Antibody Fv design against a fibronectin type-III domain-containing protein

The target is a fibronectin type-III domain-containing protein from the FCB group.

Target sequence, possibly a single domain: MRALRVLRCAAALTVICCCSDPFGADLSITVTHPPAEGAEADGSYIVQWTLEAPEYSDTGILLFVDTDRDPGSGLIQISDTLSVESSGYLWDCSLFPEASYYVRAMIFEGSRSESDYSEGTVDVSHSQGD

Starting Fv, numbered sequentially along each chain: VH: QVQLVQSGAEVKKPGSSVKVSCKASGGSFRIYWFSWVRQAPGQGLEWMGSIIAILGITNYAQKFQGRVTITADESTSTAYMELSSLRSEDTAVYYCARRGFYYSDHWGQGTLVTVSS VL: DIQMTQSPSSVSASVGDRVTITCRASQGIYLLLNWYQQKPGKAPKLLIYAATKLQSGVPSRFSGSGSGTDFTLTISSLQPEDFATYYCQQAFLRYTFGQGTKVEIK

All structures and outcomes here come from computation, and no affinity has been measured.

The first candidate is heavy-chain I57A, in CDR-H2, where the isoleucine rests against target Pro71. The mutation is predicted to be harmless. Alanine only grazes the proline, and a hydrogen bond from heavy-chain Tyr32 to target Asp80 disappears, so neither contact seems essential. The starting design remains the parent sequence.

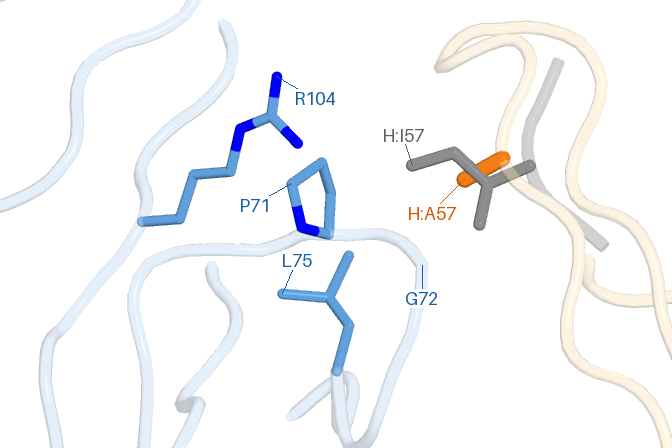
Heavy-chain I57A near target Pro71 and Leu75, with the old side chain in gray, the new one in orange and target residues in blue. In every panel, a dashed line is a polar contact in that particular model; the text counts only contacts that most of the models share.

Light-chain F92M replaces a CDR-L3 phenylalanine that lies against target Ile76 and Pro97. Predicted binding diminishes sharply, and the mutation is dropped. The complex cannot be modelled reliably, so no new contacts can be described. Methionine is also hydrophobic, but its flexible chain may be a poor substitute for a flat, rigid ring.

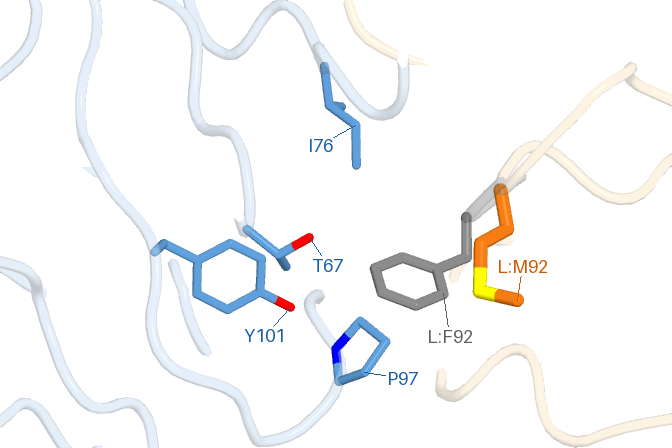
Light-chain F92M with target Ile76, Pro97 and Tyr101.

In CDR-L1, light-chain L32V shortens a leucine that contacts target Leu95 and Phe96. This is predicted to be very harmful, and the parent sequence stays. Again there is no trustworthy structure to inspect. Valine branches closer to the backbone and may fail to match the shape of this hydrophobic patch.

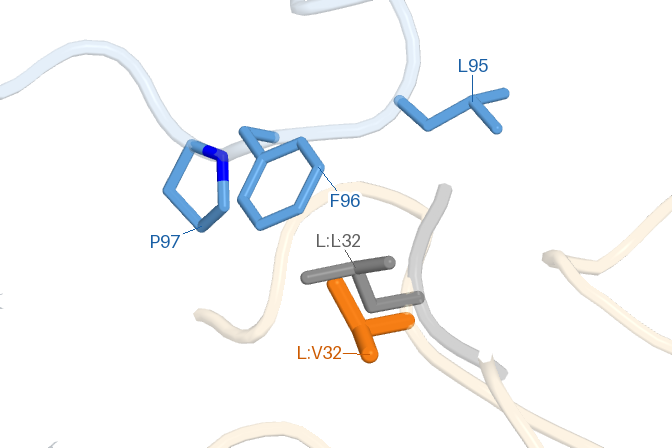
Light-chain L32V with target Leu95, Phe96 and Pro97.

The next candidate combines heavy-chain L55Y with light-chain L32W + F92T. Heavy-chain Leu55, in CDR-H2, touches target Phe64 and Met106, while the light-chain residues cover target Leu95 and Phe96, and Ile76 and Pro97, respectively. The set is predicted to diminish binding greatly and is discarded. No dependable binding arrangement emerges. Both light-chain positions have already proved sensitive, but the loss cannot be assigned to any one mutation.

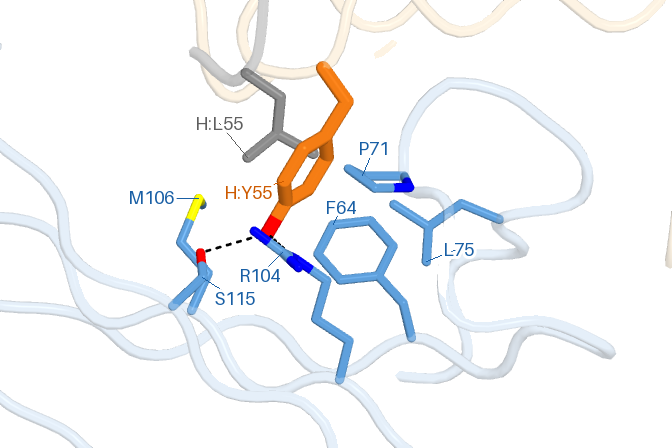
Heavy-chain L55Y with target Phe64, Arg104, Met106 and Ser115.

Heavy-chain L55E puts a negative charge in place of the leucine beside target Phe64 and Met106. It is predicted to boost binding greatly, and this candidate becomes the parent sequence. Glu55 forms a salt bridge with target Arg104 and a hydrogen bond with Ser115 while still touching Met106. Elsewhere, heavy-chain Trp33 gains a hydrogen bond to target Gln77, and heavy-chain Tyr32 loses its bond to Asp80. Glutamate probably suits this strand surface because its carbon stem can lie along the methionine while its carboxylate reaches polar partners that leucine cannot use.

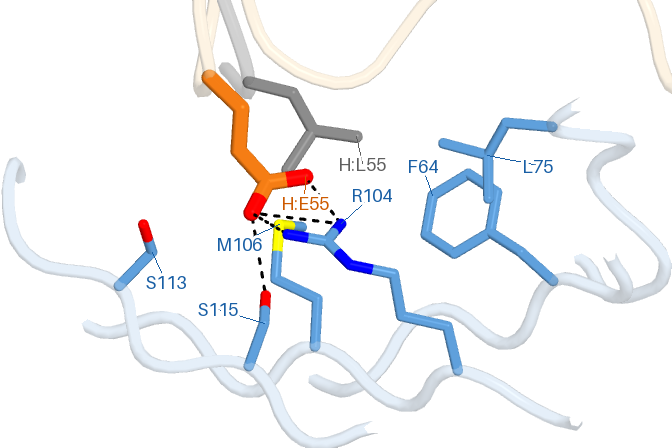
Heavy-chain L55E with target Phe64, Arg104, Met106 and Ser115.

Heavy-chain G100H adds a side chain at a CDR-H3 glycine that has no consistent contact with the target. Predicted binding is essentially unchanged, so the glycine stays. Histidine just brushes target Asp80, and light-chain Leu32 picks up target Pro97. However, heavy-chain Trp33 loses its bond to target Gln77, and heavy-chain Tyr102 leaves target Leu95 and Phe96. The gains and losses may roughly cancel.

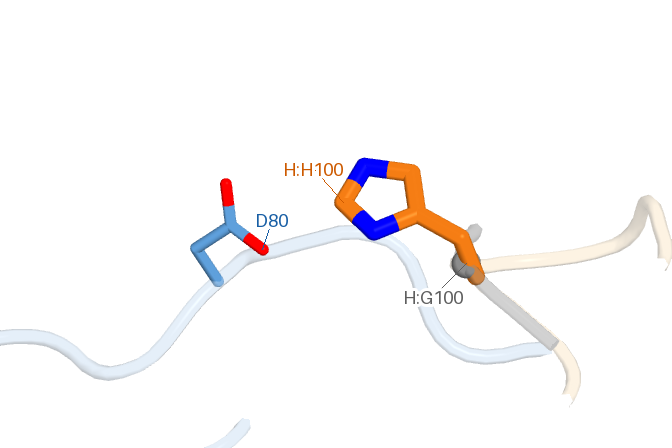
Heavy-chain G100H with target Asp80.

Light-chain L32F enlarges the leucine that sits against target Leu95 and Phe96. The mutation is predicted to be harmful and is not kept. The ring makes only glancing contact with target Gln77 and Phe96, and heavy-chain Tyr102 comes away from Leu95 and Phe96. Light-chain Tyr30 trades target Ser94 for Asp92, and heavy-chain Ile57 reaches target Leu75, suggesting a shifted interface. With valine and phenylalanine both faring worse, the site seems to need leucine's particular size and shape.

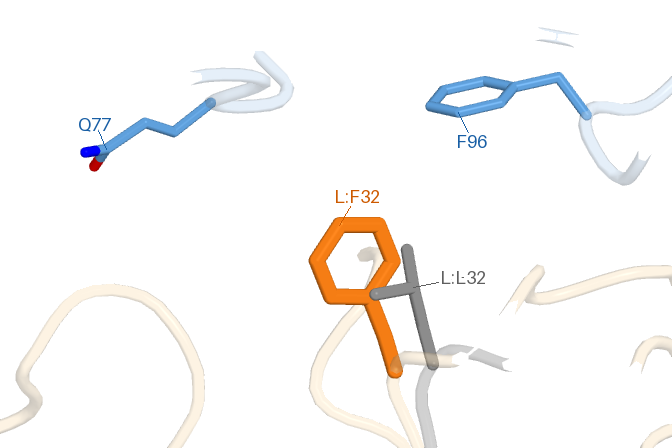
Light-chain L32F with target Gln77 and Phe96, with the old binder superimposed on the new pose.

In CDR-H2, heavy-chain I52V trims one carbon from the isoleucine touching target Phe64. Even this small change is predicted to diminish binding, and the parent sequence stands. Valine has no lasting target contact, and the hydrogen bond from heavy-chain Trp33 to target Gln77 is lost. Isoleucine's extra length probably helps it reach the target and may support its neighbours.

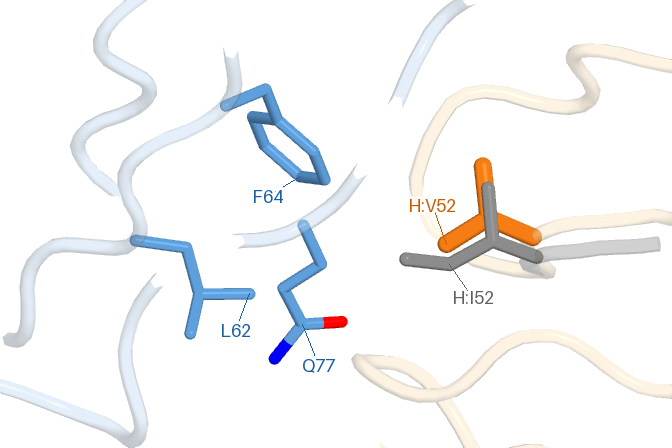
Heavy-chain I52V with target Leu62, Phe64 and Gln77.

Heavy-chain I54V + Y102E is tested together with light-chain Y95R. Heavy-chain Ile54 contacts target Met106, Phe108 and Ser113, heavy-chain Tyr102 contacts target Leu95 and Phe96, and light-chain Tyr95 skims target Leu75. The combination is predicted to be harmless, but brings no gain and is not adopted. Val54 retains only Met106, Glu102 sits near the similarly negative target Asp80, and Arg95 finds no regular partner. These contacts look poorer and do not explain the even result.

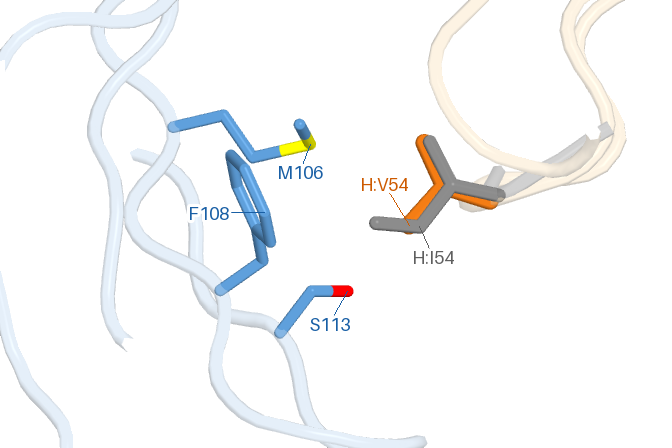
Heavy-chain I54V with target Met106, Phe108 and Ser113.

Heavy-chain F101Y adds a hydroxyl to the CDR-H3 phenylalanine lying along target Ile78, Ser79 and Asp80. It is predicted to be neutral, leaving the parent sequence as it is. Tyrosine keeps those contacts and adds target Gln77, while heavy-chain Ile57 gains target Leu75. The hydroxyl makes no hydrogen bond to the target, and the extra contact appears to count for little.

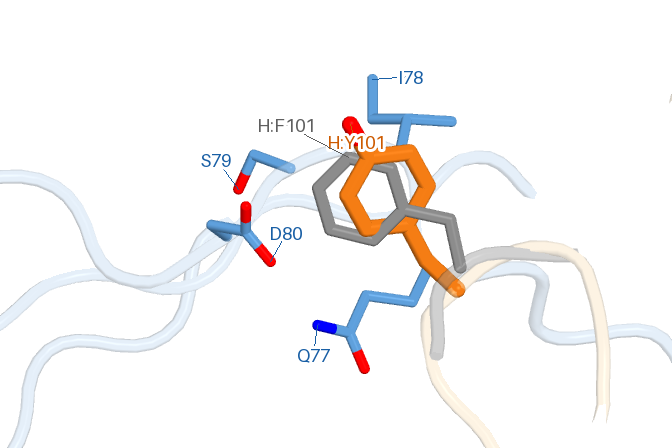
Heavy-chain F101Y with target Gln77, Ile78, Ser79 and Asp80.

Heavy-chain F101W places a larger ring system against the same target loop, Ile78 to Asp80. Predicted binding holds about level, and tryptophan is not retained. It hydrogen-bonds to Asp80 and the backbone of Ser79 but gives up Ile78, and heavy-chain Tyr102 loses target Phe96. The new bonds may only offset the lost hydrophobic contact.

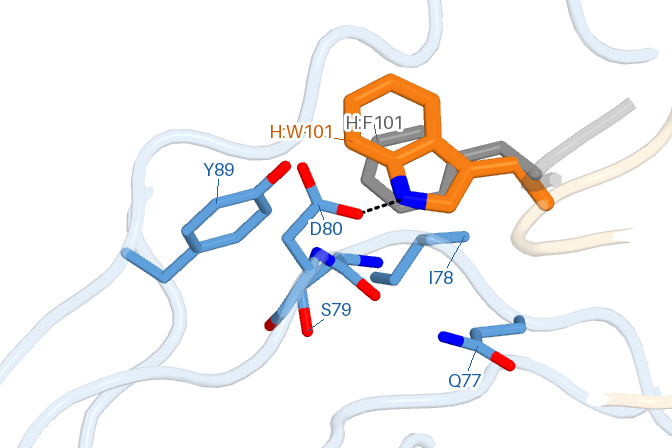
Heavy-chain F101W with target Ile78, Ser79, Asp80 and Tyr89.

Heavy-chain I52D swaps the isoleucine next to target Phe64 for a short acidic residue. This is predicted to be harmful, so isoleucine stays. Aspartate makes only marginal contact with target Met106. In CDR-H1, heavy-chain Arg30 loses its hydrogen bond to the backbone of target Gly110, and heavy-chain Ile31 leaves target Phe108. As with valine, the likely problem is too little hydrophobic reach, and unlike Glu55 this carboxylate finds no positive partner.

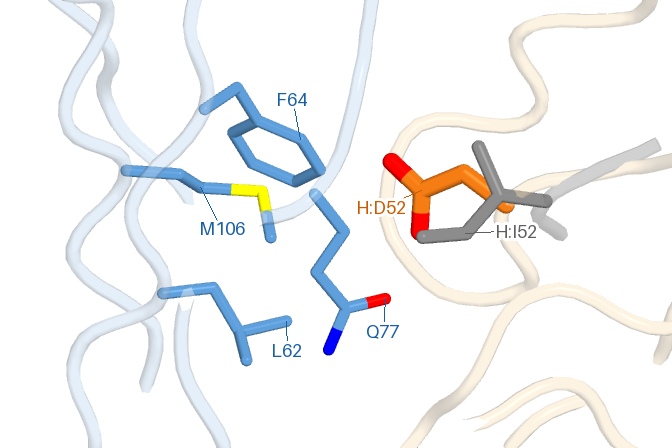
Heavy-chain I52D with target Leu62, Phe64, Gln77 and Met106.

Heavy-chain F101L exchanges the ring along target Ile78, Ser79 and Asp80 for a branched aliphatic side chain. The mutation is predicted to be helpful and joins L55E in the parent sequence. Leucine lies against target Gln77, Ile78 and Ser79 and no longer touches Asp80. Tyrosine also reaches Gln77 without benefit, so a likelier explanation is that the smaller side chain fits the loop without pressing on the charged aspartate, which all three aromatic residues contact.

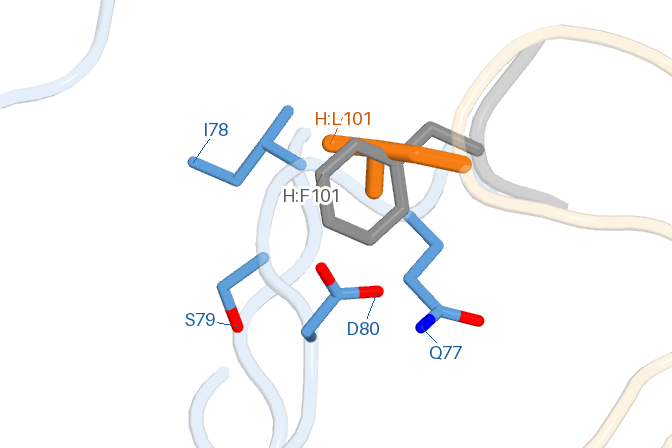
Heavy-chain F101L with target Gln77, Ile78, Ser79 and Asp80.

Heavy-chain E55L restores the original leucine in place of the glutamate that engages target Arg104, Met106 and Ser115. The reversal is predicted to diminish binding, and Glu55 is kept. Leucine returns to target Phe64 and Met106, without the salt bridge or hydrogen bond. Heavy-chain Trp33 loses target Phe64 and Gln77, although light-chain Leu93 gains target Ile76. This supports the idea that glutamate helps both through its own polar contacts and by letting Trp33 settle against the target.

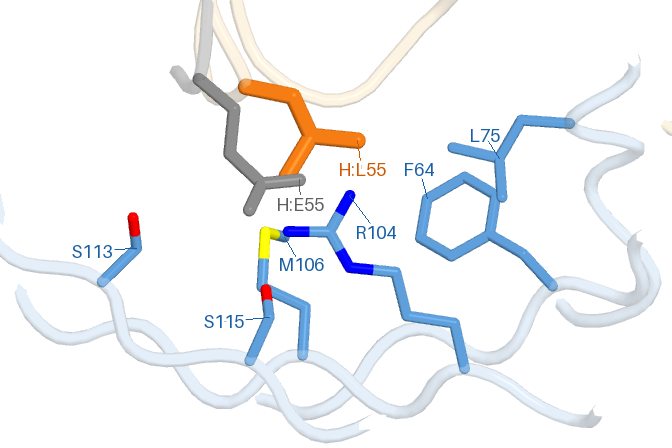
Heavy-chain E55L with target Phe64, Arg104, Met106 and Ser115.

Light-chain F92Y adds a hydroxyl to the ring that now contacts target Ile76, Pro97 and Tyr101. It is predicted to be harmless, with no advantage over the parent sequence, which stays. Tyrosine preserves these contacts and hydrogen-bonds to target Tyr101, and light-chain Leu93 picks up target Ile76. Set beside the methionine result, this suggests that the aromatic ring is what matters.

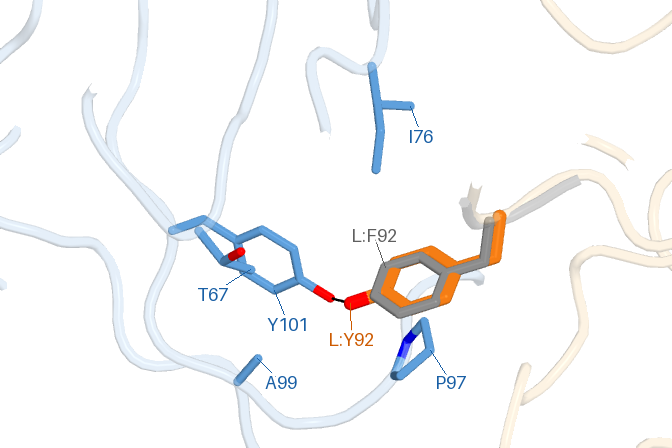
Light-chain F92Y with target Ile76, Pro97 and Tyr101.

Another candidate pairs heavy-chain R30K with light-chain Y30G + L31K. Heavy-chain Arg30 forms a salt bridge with target Asp58 and a hydrogen bond to the Gly110 backbone. Light-chain Tyr30 spreads over target Ser94 to Pro97 and His126, and light-chain Leu31 touches target Leu95, with a hydrogen bond between their backbones. Together the mutations are predicted to boost binding, and all three enter the parent sequence.

Heavy-chain Lys30 keeps the salt bridge and rests against target Phe108 and Gly110. Light-chain Gly30 has only faint contact with its target loop, while Lys31 preserves both interactions with Leu95. Heavy-chain Ile54 gains target Ser111, light-chain Arg94 hydrogen-bonds to the backbone of target Ser73, and heavy-chain Trp33 loses some contact with target Gln77. Removing a bulky tyrosine might let the Fv seat differently, but no single mutation can be credited.

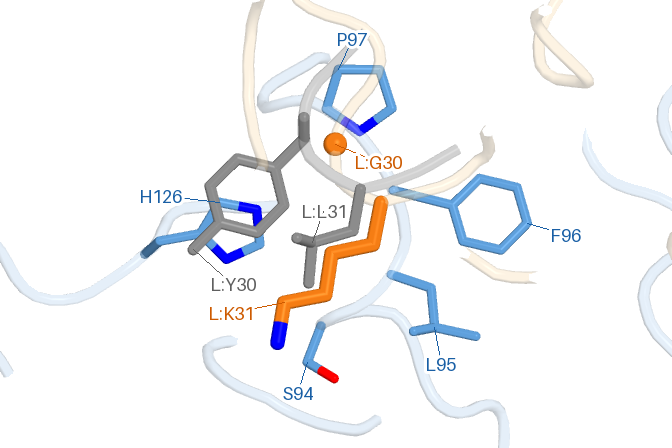
Light-chain Y30G + L31K with target Ser94, Leu95, Phe96, Pro97 and His126.

Heavy-chain N59D + L101D is combined with light-chain L93G. Heavy-chain Asn59 lightly brushes target Pro71 to Leu75, heavy-chain Leu101 lies along target Gln77 to Ser79, and light-chain Leu93 touches target Gly74. The set is predicted to be neutral and is not carried forward. Asp59 hydrogen-bonds to the Gly74 backbone, Asp101 touches Gln77 but brings its negative charge near target Asp80, and Gly93 makes no persistent contact. Heavy-chain Tyr102 trades target Leu95 for Ile76, and the bonds from heavy-chain Glu55 to target Ser115 and light-chain Arg94 to target Ser73 disappear. The new hydrogen bond may offset some losses, though the individual effects cannot be separated.

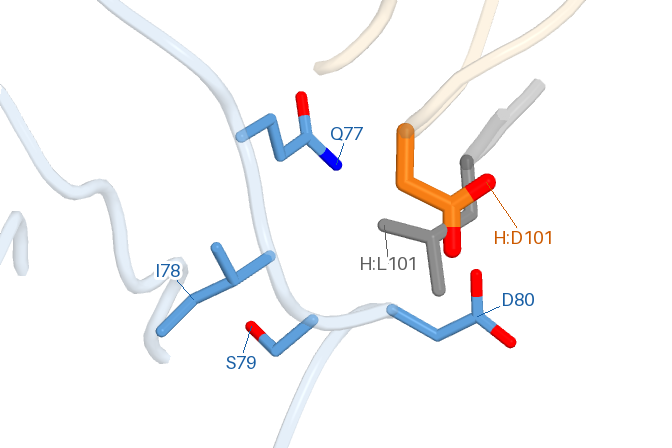
Heavy-chain L101D with target Gln77, Ile78, Ser79 and Asp80.

The best design overall carries heavy-chain R30K + L55E + F101L and light-chain Y30G + L31K. It is predicted to bind far better than the starting Fv, with a confidently modelled interface.

Its sequence is: VH: QVQLVQSGAEVKKPGSSVKVSCKASGGSFKIYWFSWVRQAPGQGLEWMGSIIAIEGITNYAQKFQGRVTITADESTSTAYMELSSLRSEDTAVYYCARRGLYYSDHWGQGTLVTVSS VL: DIQMTQSPSSVSASVGDRVTITCRASQGIGKLLNWYQQKPGKAPKLLIYAATKLQSGVPSRFSGSGSGTDFTLTISSLQPEDFATYYCQQAFLRYTFGQGTKVEIK

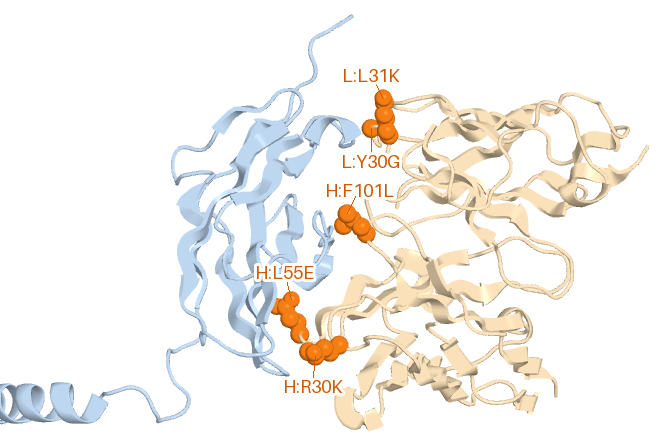
The final complex, with the target in pale blue, the binder in pale orange and side chains that differ from the start as orange spheres.

On the target's strands, the predictions favor glutamate at heavy-chain 55, paired with target Arg104 and Ser115. Around it, heavy-chain Ile31 and Ile54 cover target Phe108, heavy-chain Trp33 meets target Phe64, Leu75 and Gln77, and a positive residue at heavy-chain 30 pairs with target Asp58. Heavy-chain 52 does best as isoleucine, although it is not among the final model's main contacts. On the target's loops, the predictions favor leucine at heavy-chain 101 along Gln77 to Ser79, leucine at light-chain 32 against Leu95 and Phe96, and phenylalanine or tyrosine at light-chain 92 against Ile76, Pro97 and Tyr101. Light-chain 31 holds target Leu95 through a backbone hydrogen bond as either leucine or lysine, and light-chain 30 can do without a large side chain, at least alongside its accompanying mutations.

The predictions argue against shortening or charging heavy-chain 52, resizing light-chain 32, removing the ring at light-chain 92 and returning heavy-chain 55 to leucine. Larger rings at heavy-chain 101 bring no predicted gain, even when they add hydrogen bonds.